# Editing a minibinder against a bacterial phosphotransferase EIIB protein

The target is a bacterial phosphotransferase system EIIB component type 2/3 domain-containing protein.

Target sequence: MGNTIEAKDIENIVVACEAGIGSSLMTVNAMKKKMKAAKLENINIFHKAVSNLDPQTKFIICHEGIKKSVKSKAPEAVVLSFKFFFNDPLFDKLVADIKEGKEIVAN

Starting binder: SNAAAVKAILDALPHFVDTNPSLTEKEIEEFQDDIEEMMKLSEDDQVKMGHRILKKWREREAKKAQ

Computed backbone of the complex, before any changes:
């Protein structure tokens, strides 16, 4: 069970979603803009339906409503769940923590 | 309350995208731009603008079926 991941080990950020389209793309686009502003474009950000998650995925962001499904599909991942699709403080905090080289802890 | 109304509109916006698979990636980016402008407003104005955004886009999607 994944509980922590070092910022330096984050090569990919997977935005998991129930249906695999639409709203996850908006989250991906928003995160890409934030990562670009922080000069962290080397980290790949992409969306994935829960049904298509690679079981060995290391780091996942998802809405709290699907967190159990995500953990079931990718049991080794560190999962960060957000409550609000817009303005959730998780997004800016994550970018700042990665930029500062901090350890990221599952919530 | 006003916070509940804001939450309801902020939940309805991603739900609209997830229930309209005919939206192209370019349209989703445009929709997201509308939301980003909405987010700059006060909470009361966010609720009003959110309803306007949903009305605009529901009408656009309805015209695709004509």
């Amino acid at each position: 069970m994944g509980n922590t991941i070092e910022a330096k080990d984050i090569e990919n950020i997977v935005v998991a979603c129930e249906a695999g389209i639409g709203s996850s793309l908006m989250t991906v686009n928003a995160m890409k803009k934030k990562m670009k502003a922080a000069k962290l474009e080397n980290i790949n950000i992409f969306h994935k339906a829960v049904s298509n998650l690679d079981p060995q995925t290391k780091f996942i962001i998802c809405h709290e409503g699907i967190k159990k499904s995500v953990k079931s599909k990718a049991p080794e991942a560190v999962v960060l769940s957000f409550k609000f699709f817009f303005n959730d403080p998780l997004f800016d905090k994550l970018v700042a923590d990665i930029k500062e080289g901090k350890e990221i802890v599952a919530n | 309350s006003n916070a509940a109304a804001v939450k309801a509109i902020l939940d309805a916006l991603p739900h609209f995208v997830d229930t309209n698979p005919s939206l192209t990636e370019k349209e989703i980016e445009e929709f997201q731009d509308d939301i980003e402008e909405m987010m700059k407003l006060s909470e009361d104005d966010q609720v009003k603008m959110g309803h306007r955004i949903l009305k605009k886009w529901r009408e656009r999607e309805a015209k695709k079926a004509q």

All structures and outcomes here are computed by a structural model and, however plausible, have not been checked by experiment.

## Mutant 1

Problem: The starting binder is the first baseline. What do P14→Y/E25→L/I28→Q, in its first two helices, do?

Solution: The calculation strongly disfavors them. Binder P14 originally rests against target F85 and F86, and binder E25 and I28 against target L25, but the mutant cannot be placed reliably. Tyrosine may be too bulky or glutamine too polar; the edits' effects cannot be separated.

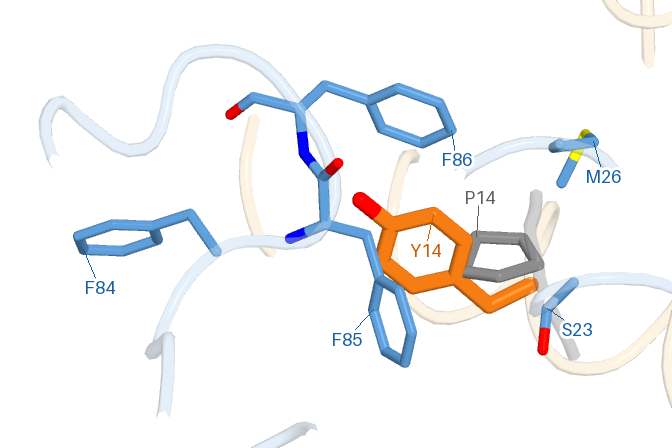
P14→Y is overlaid on the baseline pose near target M26, F85 and F86, with the old side chain gray, the new one orange and target residues blue. Throughout, dashed lines are the polar contacts of just the one model drawn; only those that persist from model to model count as bonds in the text.

## Mutant 2

Problem: How does D18→I, in helix 1, fare?

Solution: It is predicted to bind far worse. Binder D18 hydrogen-bonds to target S23, including its backbone. Isoleucine's side chain cannot accept hydrogen bonds, which probably explains why no dependable pose emerges.

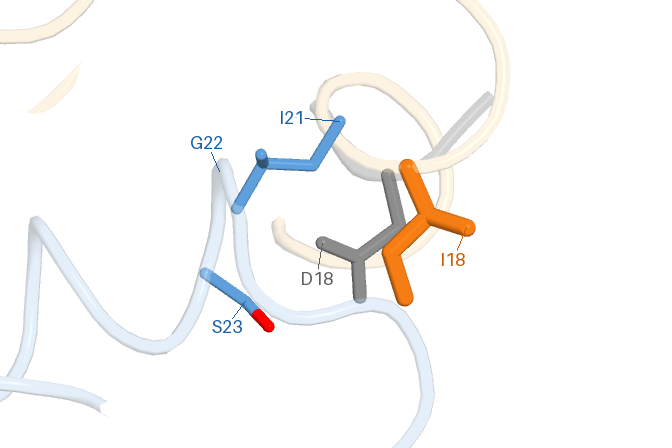
D18→I is overlaid on the baseline pose beside target I21, G22 and S23.

## Mutant 3

Problem: What follows from T19→S, one position along?

Solution: The mutant is inferior by the score. Neither threonine nor serine keeps in touch with the target here, so the contacts do not explain the decline.

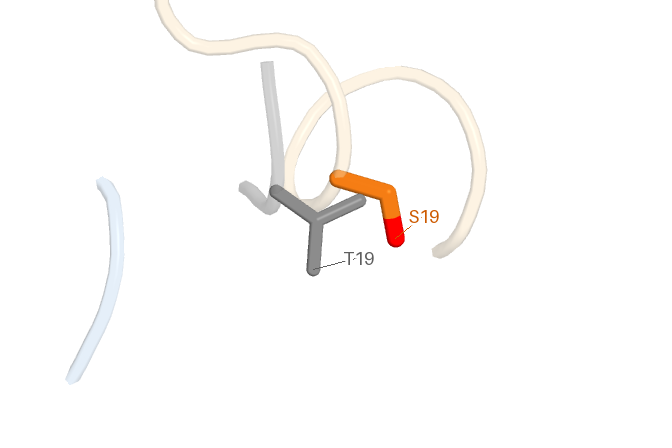
T19→S is shown with no target residue near enough to draw.

## Mutant 4

Problem: What is the effect of L13→Q, in helix 1?

Solution: It is expected to hurt greatly. Binder L13 lies against target F86, whereas the mutant's placement is uncertain. A polar amide is probably a poor partner for this aromatic ring.

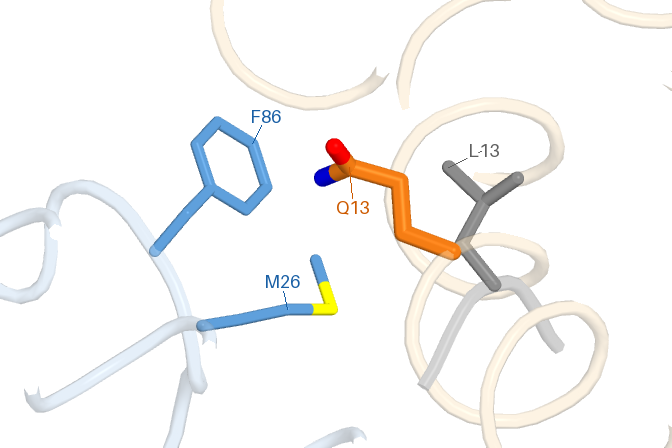
L13→Q is shown near target M26 and F86.

## Mutant 5

Problem: How does M39→F, in helix 2, compare?

Solution: The calculation favors it, and it becomes the baseline. Like methionine, the phenylalanine touches target F86, while binder Q32 gains close packing against target N29. Ring against ring may make a snugger fit in this background.

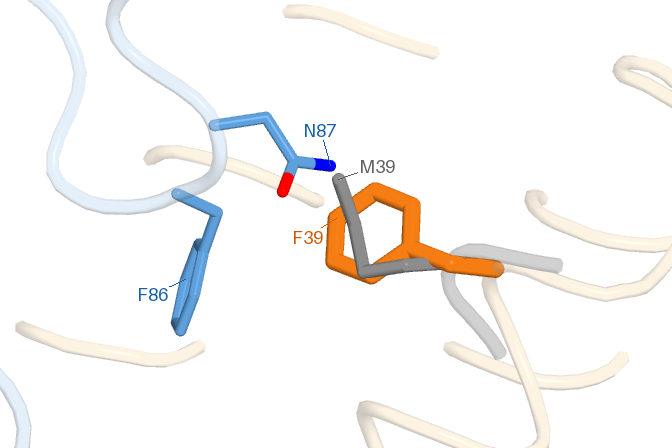
M39→F is shown beside target F86 and N87.

## Mutant 6

Problem: With binder F39 in place, what does D34→E do in helix 2?

Solution: Predicted binding is worse. The charge is unchanged and neither residue makes a lasting target contact, leaving no evident cause at the interface.

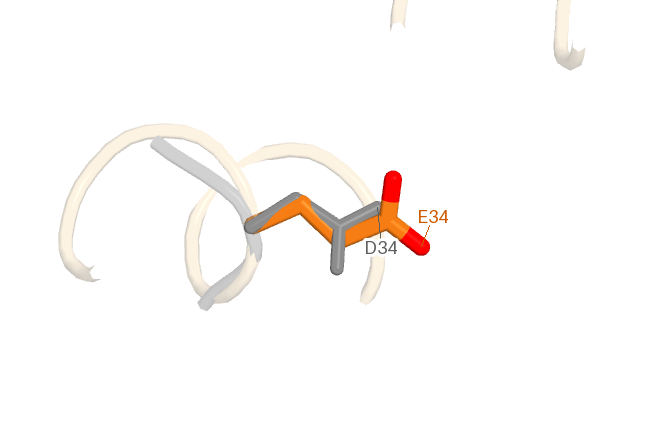
D34→E is shown without any nearby target residue.

## Mutant 7

Problem: How do V17→S/I28→N/Q32→F, across helices 1 and 2, fare?

Solution: They are far inferior by the score. In the baseline, binder V17 meets target G22 and M26, binder I28 meets target L25, and binder Q32 hydrogen-bonds to target N29 and the M26 backbone. The mutant has no trustworthy pose. Making the hydrophobic residues polar could be responsible, as could removing the hydrogen-bonding amide.

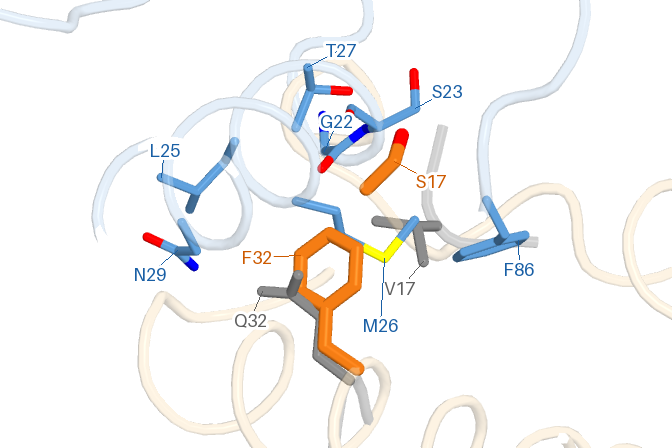
Q32→F and V17→S are overlaid on the baseline pose near target G22, S23, M26 and N29.

## Mutant 8

Problem: What happens with E25→D, in helix 2?

Solution: This edit is heavily disfavored by the calculation. Binder E25 leans on target L25; with aspartate, the pose becomes uncertain. Since the charge is preserved, glutamate's extra carbon may be what lets it reach the leucine.

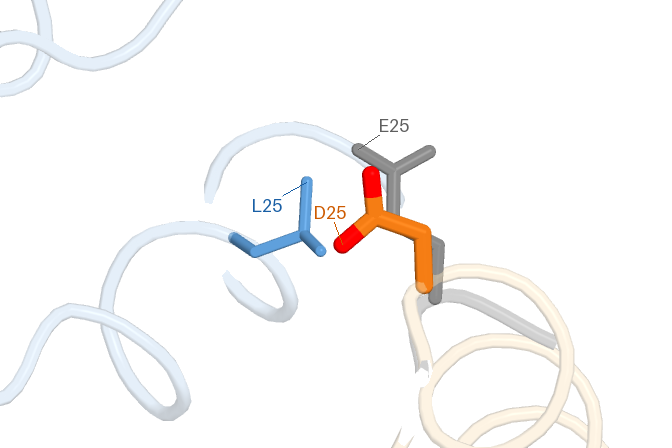
E25→D is shown beside target L25.

## Mutant 9

Problem: What do V17→L/I28→M/E36→Q do in helices 1 and 2?

Solution: The mutant is predicted to bind much worse and cannot be positioned with confidence. Leucine might crowd target G22 and M26, methionine might fit target L25 less well, and glutamine lacks the charge for binder E36's salt bridge to target K33. No single edit can be blamed.

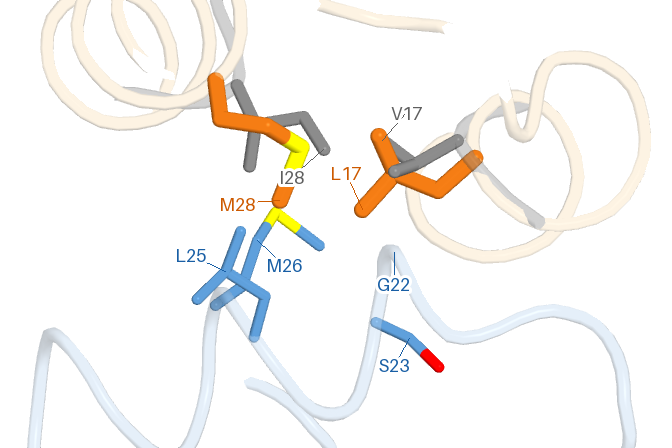
V17→L and I28→M are overlaid on the baseline pose near target G22, L25 and M26.

## Mutant 10

Problem: How do D18→E/E29→K/F39→E, in the same helices, compare?

Solution: They are expected to hurt severely, and no reliable pose results. Binder E29 only grazes target N29, so the other edits seem likelier causes. Lengthening binder D18 could disrupt its hydrogen bonds to target G22 and S23, while replacing binder F39 puts a charge beside target F86.

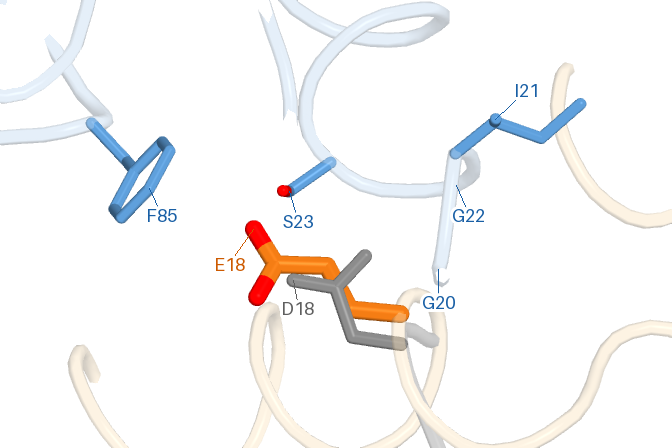
D18→E is overlaid on the baseline pose near target G20, G22 and S23.

## Mutant 11

Problem: What comes of L13→I/D18→A/Q32→R, again in helices 1 and 2?

Solution: By the score, the mutant is far inferior, and its placement is unresolved. Isoleucine reshapes a residue touching target F86, alanine removes the hydrogen-bonding group at target G22 and S23, and arginine brings length and charge to target M26 and N29. Losing binder D18 may suffice, as mutant 2 suggests.

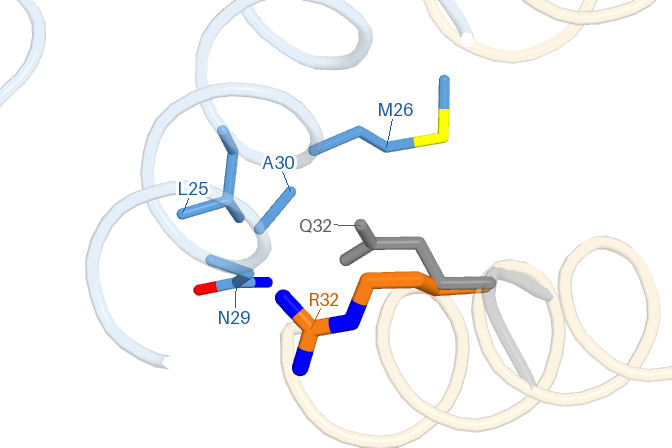
Q32→R is overlaid on the baseline pose near target M26, N29 and A30.

## Mutant 12

Problem: What does E36→G do in helix 2?

Solution: The calculation disfavors it sharply, finding no convincing pose. Glycine cannot form binder E36's salt bridge to target K33 and also tends to loosen helices; either could contribute.

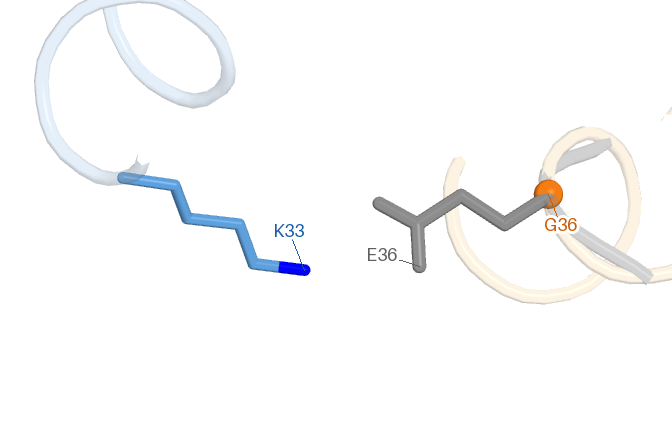
E36→G is overlaid on the baseline pose beside target K33.

## Mutant 13

Problem: And E36→D, at the same position?

Solution: It is predicted to bind far worse. The salt bridge to target K33 survives, so the contacts alone do not account for this. Glutamate's reach or greater helix propensity may matter alongside its charge.

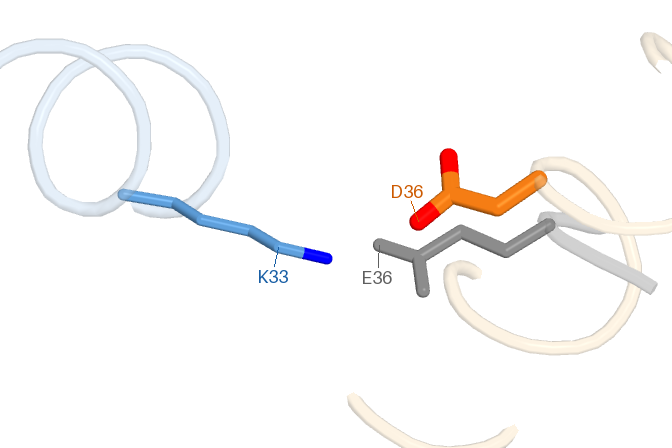
E36→D is shown beside target K33.

## Mutant 14

Problem: How does P14→V, in helix 1, fare?

Solution: It is expected to help and is carried forward with F39. Valine keeps proline's contacts with target F85 and F86. Binder V17 now also touches target S23, and binder D18 reaches target G20, although binder L13 loses target F86. A compact hydrophobic residue without proline's backbone constraint may let the helix settle better.

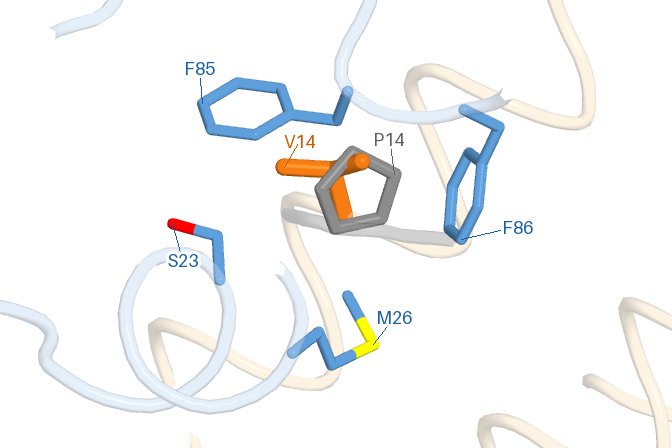
P14→V is shown near target S23, M26, F85 and F86.

## Mutant 15

Problem: What do L13→A/E43→L/D45→E, in helices 1 and 3, do?

Solution: The mutant is superior by the score, and all three edits enter the baseline. Binder A13 touches target F86, which L13 had ceased to do, while binder positions 43 and 45 have no persistent target contact before or after. Alanine may allow a closer approach, but the gain belongs to the set.

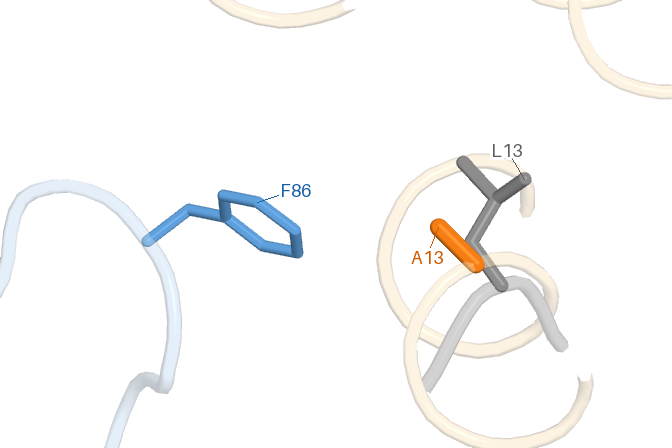
L13→A is shown beside target F86.

## Mutant 16

Problem: What happens on reverting F39→M in this baseline?

Solution: Predicted binding is about the same, so F39 stays. Methionine retains target F86 but not N87; binder F31 loses target M26, and binder Q32 packs less closely against target N29. Phenylalanine's earlier advantage apparently depends on the surrounding sequence.

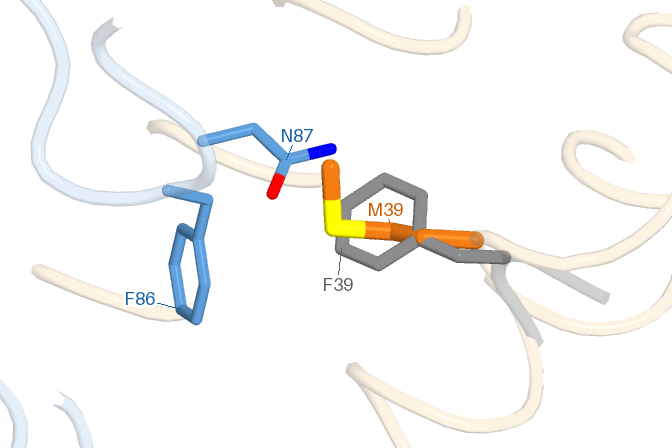
F39→M is shown beside target F86 and N87.

## Mutant 17

Problem: What is the effect of K48→I, in helix 3?

Solution: The calculation is essentially indifferent, and K48 stays. Neither side chain engages the target consistently, which fits the unchanged outcome.

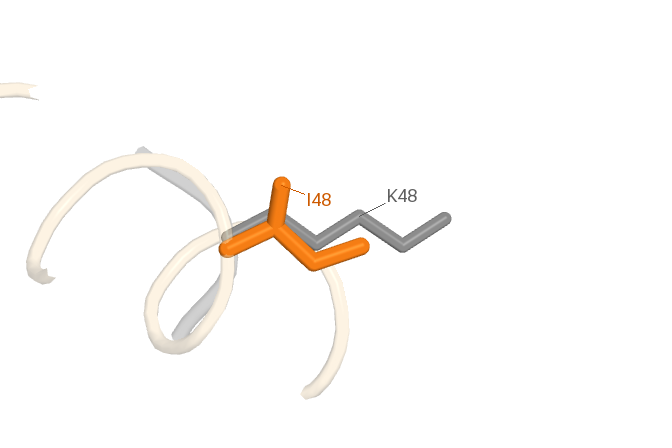
K48→I is shown with no target residue close enough to appear.

## What this target wants

The best design is mutant 15, carrying L13→A/P14→V/M39→F/E43→L/D45→E. It is predicted to bind far better than the starting binder, with a confidently modelled interface.

Final binder: SNAAAVKAILDAAVHFVDTNPSLTEKEIEEFQDDIEEMFKLSLDEQVKMGHRILKKWREREAKKAQ

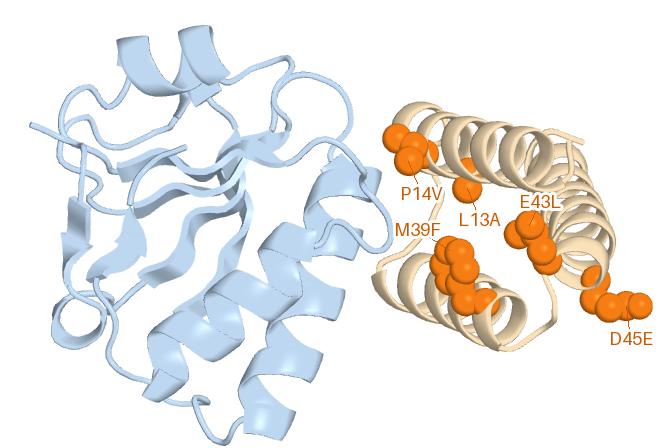
The final complex shows the target in pale blue, the binder in pale orange and the side chains changed from the start as orange spheres.

The predictions favor a hydrophobic surround for target F86, supplied by binder L10, A13, V14, I35 and F39. Valine is preferred to proline at binder position 14, which also meets target F85, and phenylalanine or methionine serves at 39. Binder V17 and F31 cover target M26, while binder I28 and the long side chain of E25 meet target L25.

The favored polar anchors are binder D18 at target G22 and S23, binder Q32 at target N29 and the M26 backbone, and binder E36 at target K33. Binder V17, I28 and Q32 change only in combinations, so their individual requirements remain uncertain.

The predictions argue against glutamine at binder position 13, isoleucine at 18, and shortening the glutamates at 25 or 36, even with the charge preserved. They also disfavor T19→S and D34→E, so a conservative edit without target contacts can still carry a cost.